Shaping a minibinder against an IscR family regulator

Our target is a DNA-binding IscR family transcriptional regulator from Demequina lutea.

Target sequence: MDALTAPTHRDALRVAALAGDDGVTAGSLSSELKATRAHMLNVLNELETQGFVKGTPAKGRRRPGVGTVYRIQLAKVYAALDELRAWLTGEGEPVSPARETRQTQKGDLS

Starting minibinder: MSLEEYLEILNKIDVHDKSEKISEETFKKLVAIRDRLKREHPELYPAFDELTDEILRNMSLADALDYFMEKIISEINEEENQ

In silico complex, binder last:
């Protein structure tokens, strides 16, 4: 399931985006969204697996006694949304802001 | 006991404050769950073997529950992908 289309996952991403560098935890999401900690941890696990949030410490470095803070990965979110947009409109590739296509002309943004 | 059943049990433990310490009653329950997970679910043994009594006593309740649940949820999701 694409996490960006699930209502709870979108809500978690919005809270994470608003939190910025402070990030979110399962506890803070549970409080903010009025959901169980287990549900929020599952959402965070799925978002992390898909690359939309990054947990600190990284998954391989998580030790007992050190809480994990999750921060949104906006570049990954924007890339996925652009892919969804392209798929929905029948286009083959997302537009890259780092490279202009031959269809983009200087001074004419038709 | 299935991982989902352990998650249900853990989910019933309330956290009222992020710095709340683990009561002796809850500590005994978490130790029992840890020890059963280590016996019954070999894939989780390393994560819960690392969680010694000393470490658990020094964790907040919130951090302890998050550790238990995160490890269980990760394993459930990994099994569903097989």
């Amino acid at each position: 399931m694409d996490a960006l289309t699930a209502p709870t996952h979108r809500d978690a991403l919005r809270v994470a985006a608003l939190a910025g560098d402070d990030g979110v935890t399962a506890g803070s999401l549970s409080s903010e969204l009025k959901a169980t900690r287990a549900h929020m941890l599952n959402v965070l696990n799925e978002l992390e697996t898909q690359g939309f949030v990054k947990g600190t410490p990284a998954k391989g470095r998580r030790r007992p006694g050190v809480g994990t803070v999750y921060r949104i990965q906006l570049a990954k979110v924007y890339a996925a949304l652009d892919e969804l947009r392209a798929w929905l409109t029948g286009e083959g590739e997302p537009v890259s802001p780092a490279r202009e296509t031959r269809q983009t002309q200087k001074g004419d943004l038709s | 006991m299935s991982l989902e059943e352990y998650l249900e049990i853990l989910n019933k433990i309330d956290v009222h404050d992020k710095s709340e310490k683990i009561s002796e009653e809850t500590f005994k329950k978490l130790v029992a769950i840890r020890d059963r997970l280590k016996r019954e679910h070999p894939e989780l043994y390393p994560a819960f073997d690392e969680l010694t009594d000393e470490i658990l006593r020094n964790m907040s309740l919130a951090d302890a529950l998050d550790y238990f649940m995160e490890k269980i949820i990760s394993e459930i999701n990994e099994e569903e992908n097989q």

Every structure and binding effect we discuss is inferred by computation, and none has been measured.

We begin with L51I. Should this mutation be made, predicted recognition of the target stays about the same. The binder's L51 sits in a loop and rests against the target's P64, and isoleucine does likewise. The binder's N11 also picks up a hydrogen bond to the backbone of target A38, to no evident benefit. The proline ring seems content with either of these similar hydrophobic partners. The starting design remains our reference, the best design so far, on which each round builds.

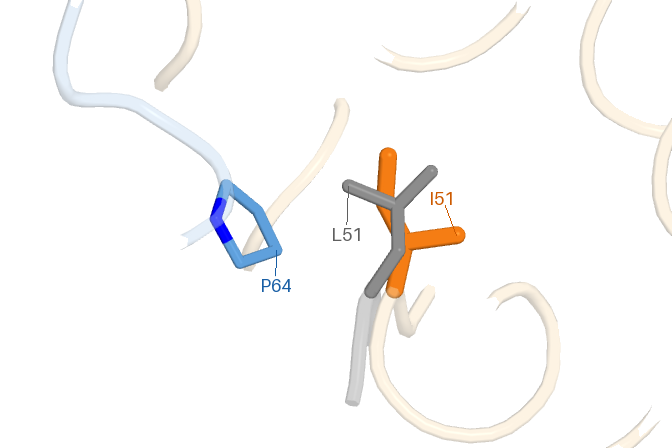
L51I beside target P64, with the old side chain in gray, the new one in orange and target residues in blue. Dashes in these pictures mark polar contacts in a single prediction; some don't hold up in repeat predictions, and the text doesn't count them.

Following Y67W, the binder is predicted to bind more strongly. Tyrosine, in the binder's fifth helix, lies against R63 and P64 of a target loop. Tryptophan keeps both and reaches R62 as well. Its broader ring plausibly covers more of the proline and the arginine side chains, which outweighs losing the hydrogen bonds from binder S74 and N77 to target N45. This becomes the reference.

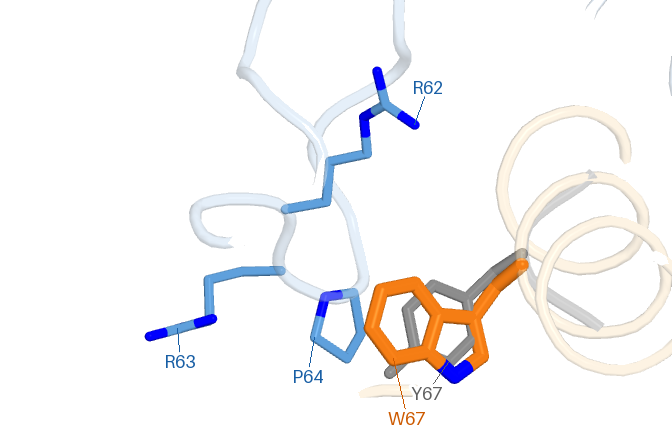
Y67W with target R62, R63 and P64.

The sequence containing T52P+E70M binds far more tightly in the prediction. Binder position 52 is in a loop and has no steady target contact as either residue. Position 70, in the fifth helix, changes partners: glutamate forms a salt bridge with target R62, whereas methionine settles against L41 and N45 on a target helix. The binder's N11 also gains packing against target A38. Trading an exposed charge pair for hydrophobic contact is an attractive explanation, but proline may help by stiffening its loop, and we cannot divide the credit. Both mutations go forward.

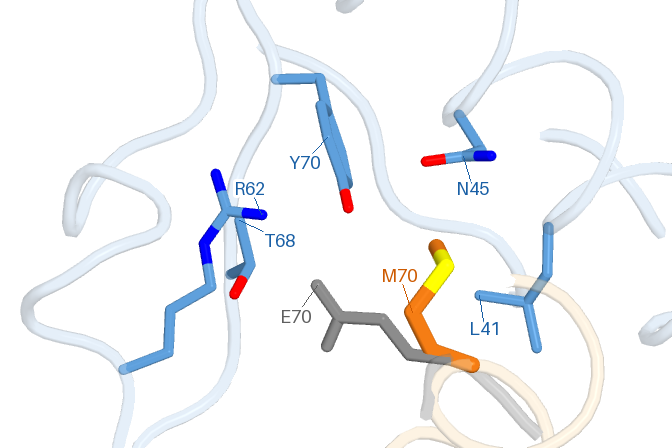
E70M with target L41, N45, R62, T68 and Y70.

E50M+D66L+M69L, applied to this reference, yields a far looser predicted binder. No reliable bound arrangement emerges, so we can only reason from what is removed. By now the binder's E50, in the third helix, leans on target P64, its original salt bridge to R63 gone. In the fifth helix, D66 pairs with target R37, and M69 lies across R37, A38 and L41. Leucine cannot replace the aspartate's charge, and it is shorter and more branched than methionine. Either change could matter, and we keep the reference.

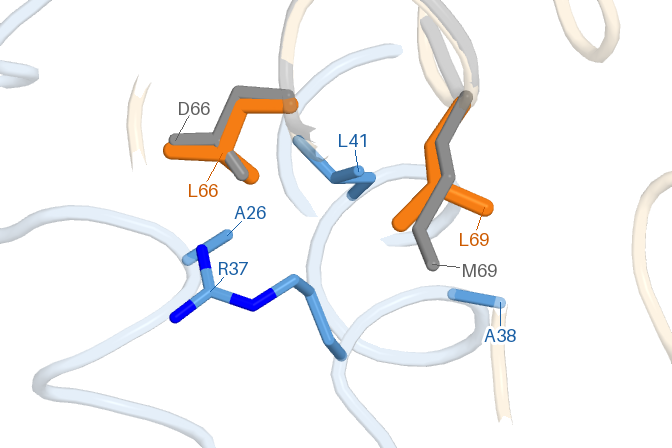
D66L and M69L laid onto the earlier design's pose, with target A26, R37, A38 and L41.

Should N11R+L51Y+M59F be introduced, predicted recognition deteriorates sharply, and the model cannot place the binder with confidence. In the reference, N11 of the binder's first helix hydrogen bonds to the backbone of target A38. The binder's loop residues L51 and M59 both meet target P64, with M59 also reaching G65. Arginine brings a positive charge near the target's R37, while the two aromatic rings might crowd the proline. We cannot tell which is responsible, and none is kept.

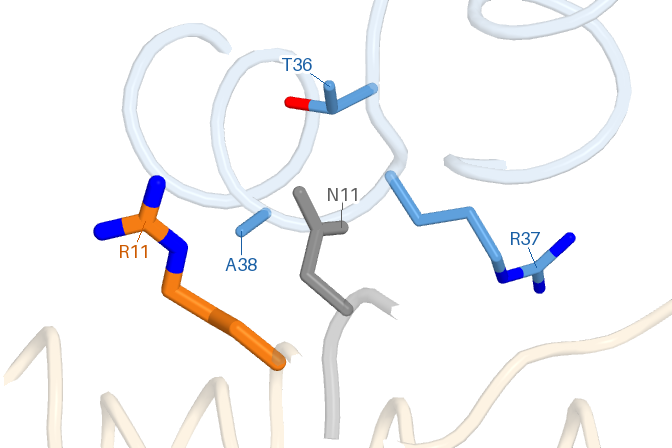
N11R with target T36, R37 and A38.

Following I73V+S74L, binding is expected to be weaker. The binder's I73, in the fifth helix, spans target A38, L41 and N42. Valine, one carbon smaller, retains only N42, and binder N11 loses its packing on A38 too. Next door, leucine merely grazes target N45, as serine does. The contacts point toward an underfilled space at 73, although the pair does not prove it. The reference stands.

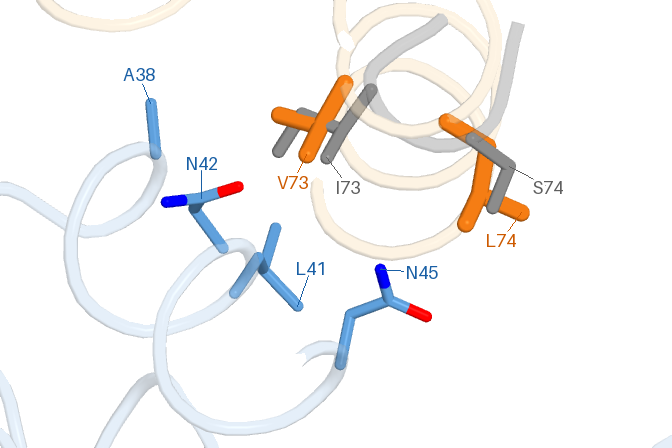
I73V and S74L with target A38, L41, N42 and N45.

The sequence containing E50I+W67I+M70I is predicted to bind much more loosely, with no dependable docking. Binder E50 and W67 normally meet the target loop around P64, and M70 meets target L41 and N45. Isoleucine is hydrophobic, but it has neither the flat face of tryptophan nor the flexible reach of methionine, and it branches close to the backbone. Shape probably matters here as much as greasiness. We set all three aside.

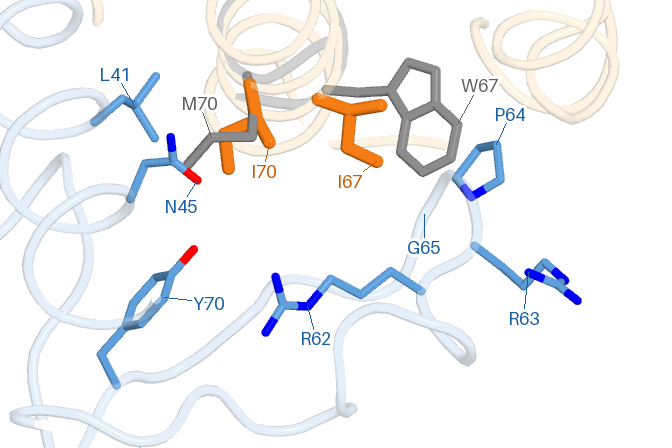
M70I and W67I laid onto the earlier design's pose, with target L41, N45, R62, R63, P64, G65 and Y70.

D63V+I73K yields a far weaker binder by prediction, again without a trustworthy complex. The binder's D63, in the fifth helix, only brushes target G65 and G67, whereas I73 nestles against target A38, L41 and N42. Lysine would put a charge on that largely nonpolar patch, making it the likelier culprit, though valine also suits a helix poorly. Neither is retained.

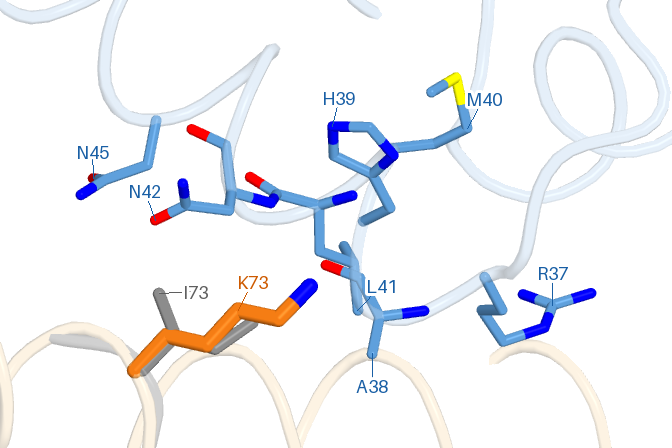
I73K laid onto the earlier design's pose, with target R37, A38, H39, M40, L41, N42 and N45.

Should we make V15Q+E50L, modelled recognition falls steeply, and no convincing bound position is found. The binder's V15 sits in a loop and scarcely reaches target R37, while E50 lies against target P64. Leucine looks like a reasonable neighbor for proline, so these contacts do not explain the loss. Perhaps the valine supports the binder's own structure. The reference is unchanged.

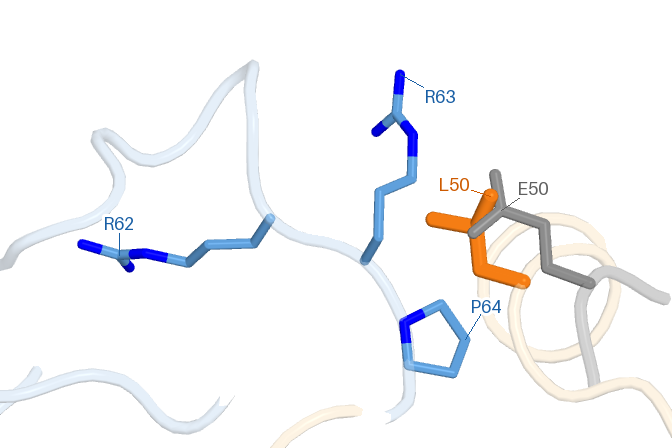
E50L laid onto the earlier design's pose, with target R62, R63 and P64.

Following V15D+A62I, predicted binding is much weaker. Binder V15 and A62, the latter in the fifth helix, both lie at the fringe of target R37. Neither replacement holds a steady contact, so the aspartate gains no salt bridge from that arginine. The whole binder shifts, and its L7 and N11 come away from target A38. Even peripheral positions, it appears, can influence how the binder sits. We discard the pair.

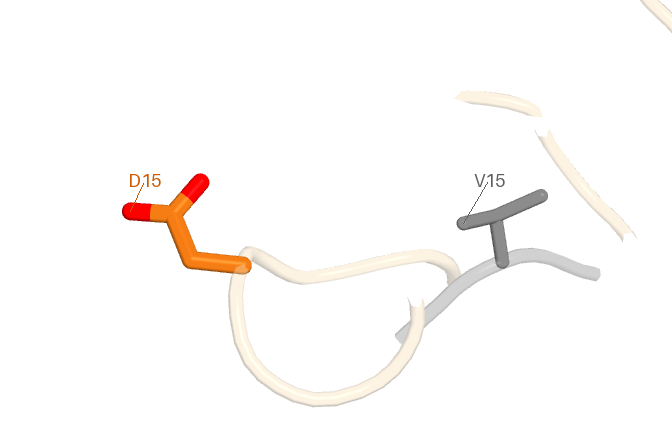
V15D with the old binder laid onto the new pose, where no target residue is close enough to be drawn.

The sequence containing D66F+W67F binds far more loosely in the model, which offers no secure placement. Phenylalanine at binder position 66 removes the charge that pairs with target R37. At 67 it supplies a smaller ring than the tryptophan covering target R62, R63 and P64. Since D66L also belongs to a heavy loss, we may suspect the salt bridge matters, but neither round isolates it. Both original residues stay.

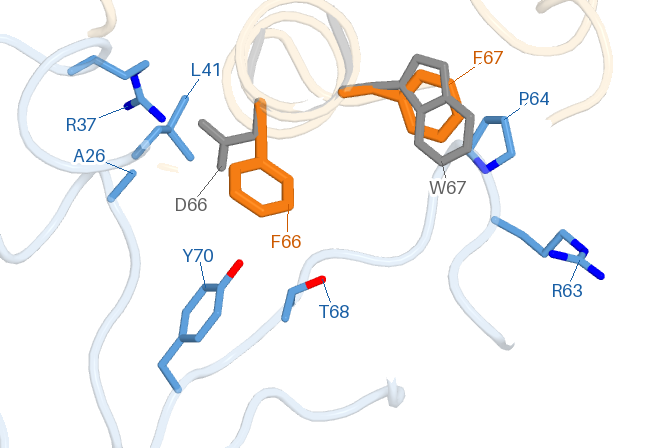
D66F and W67F laid onto the earlier design's pose, with target A26, R37, L41, R63, P64, T68 and Y70.

E50M+L51I+I73K, applied to the reference, gives a much looser predicted binder whose position is uncertain. Binder residues 50 and 51 ordinarily flank target P64, and L51I alone was neutral in the starting design. I73K again places a charge where isoleucine meets target A38, L41 and N42. Its recurrence strengthens our suspicion of the lysine and tells us little about E50M. Nothing is carried forward.

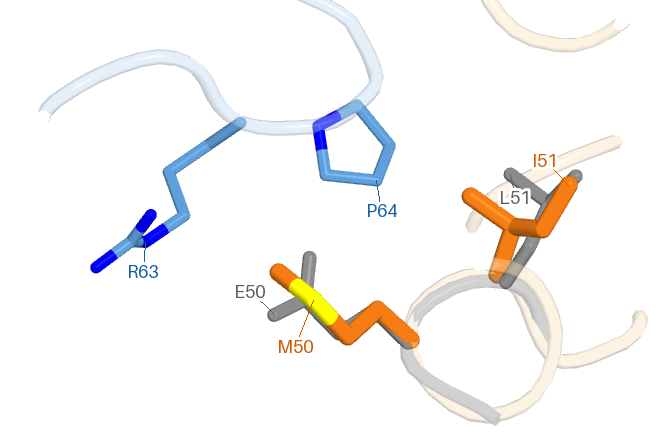
E50M and L51I laid onto the earlier design's pose, with target R63 and P64.

Should S74A be made, recognition is expected to deteriorate. The binder's serine has only a glancing contact with target N45, and alanine has no steady one. Binder N11 also loses its packing against target A38. A subtle change in seating is possible, but such a marginal contact hardly accounts for the result. We keep the reference.

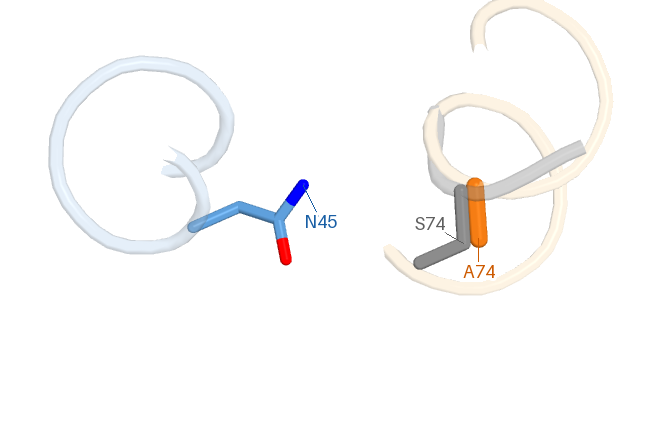
S74A with target N45.

Following M69A, the binder is predicted to bind far more weakly, and its placement becomes unreliable. Here we have a single mutation, so the attribution is clear. The binder's methionine stretches over target R37, A38 and L41, and alanine offers just a methyl group. The likely result is a hollow in the middle of the interface. M69 stays.

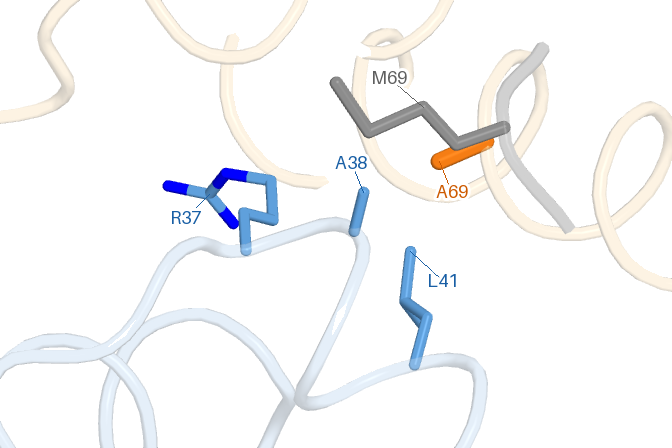
M69A with target R37, A38 and L41.

The sequence containing N11D+E50M+S74L is predicted to bind more tightly. The binder's N11 hydrogen bonds to the backbone of target A38 and packs against it. Aspartate gives up that packing but bonds to the backbone of both R37 and A38. These residues begin a target helix, where exposed amide groups generally welcome a negative charge. Meanwhile binder M50 keeps the contact with target P64, L74 still just skims N45, and L7 loses its contact with A38.

The aspartate offers the clearest explanation, though it is not tested alone. Notice also that E50M and S74L have both appeared in losing combinations, so a poor round need not condemn each of its mutations. All three enter the new reference.

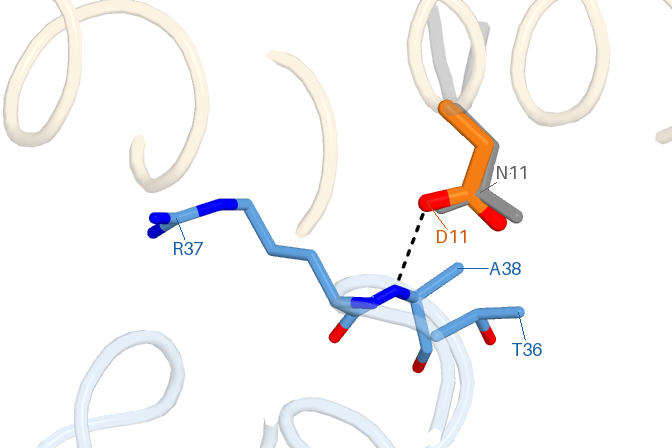
N11D with target T36, R37 and A38.

W67F+I73V yields a far looser binder in the prediction, with no credible docked arrangement. Each mutation preserves the character of a binder side chain while shrinking it, W67 against the target's R62 to P64 loop and I73 against target A38, L41 and N42. Trimming both presumably leaves too little contact on either surface. The reference holds.

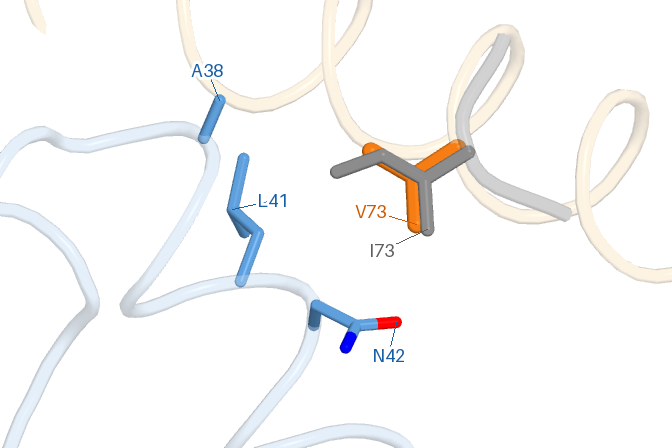
I73V with target A38, L41 and N42.

Should A62I+L74H be made, predicted recognition deteriorates greatly. Binder I62 now packs against target R37, which alanine barely reaches. H74 lightly touches target K59 as well as N45, and binder D63 gains contact with target G65. But binder M69 loses R37, and D11 loses its hydrogen bond to the A38 backbone. The bulkier isoleucine may disturb the arrangement around the arginine, so that new peripheral contacts come at the cost of central ones. Neither mutation is adopted.

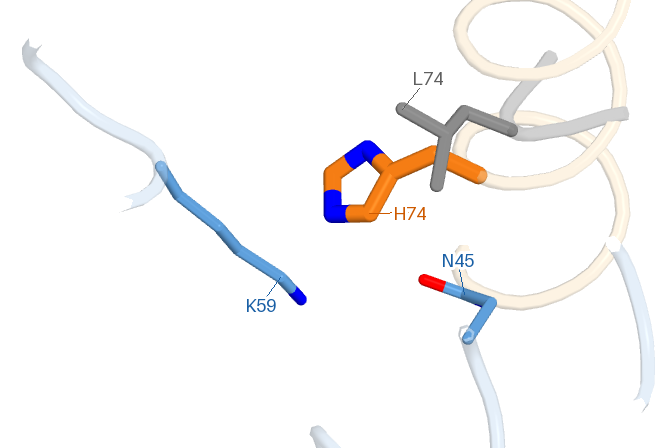
L74H with target N45 and K59.

Our best design therefore carries N11D+E50M+T52P+Y67W+E70M+S74L. It is predicted to bind far better than the starting design, with a confidently modelled interface.

Final minibinder: MSLEEYLEILDKIDVHDKSEKISEETFKKLVAIRDRLKREHPELYPAFDMLPDEILRNMSLADALDWFMMKIILEINEEENQ

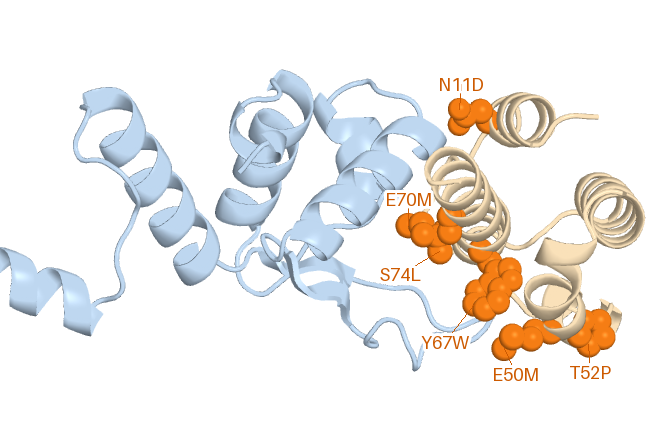
The whole final complex, with the target in pale blue, the binder in pale orange and the side chains that differ from the start as orange spheres.

So what does this target want? The predictions favor covering two surfaces. On the target helix from R37 to N45, they favor long, flexible methionines at binder positions 69 and 70 and a full-sized isoleucine at 73. On the target loop around P64, they favor a broad tryptophan at binder position 67, supported by the hydrophobic M50, L51, I55 and M59. Polar groups complete the fit: binder D11 meets the backbone of target R37 and A38, D66 pairs with R37, and N77 hydrogen bonds to N42. Proline at binder position 52 accompanies the largest gain without steadily touching the target.

The predictions argue against alanine at binder positions 69 and 74. Less directly, because these mutations come in combinations, they discourage smaller residues at 67 or 73, lysine at 73, removing the charge at 66, adding bulk at 62 and making 15 polar. What they favor overall is closely fitted hydrophobic side chains on both surfaces, with acidic partners beside the target's R37.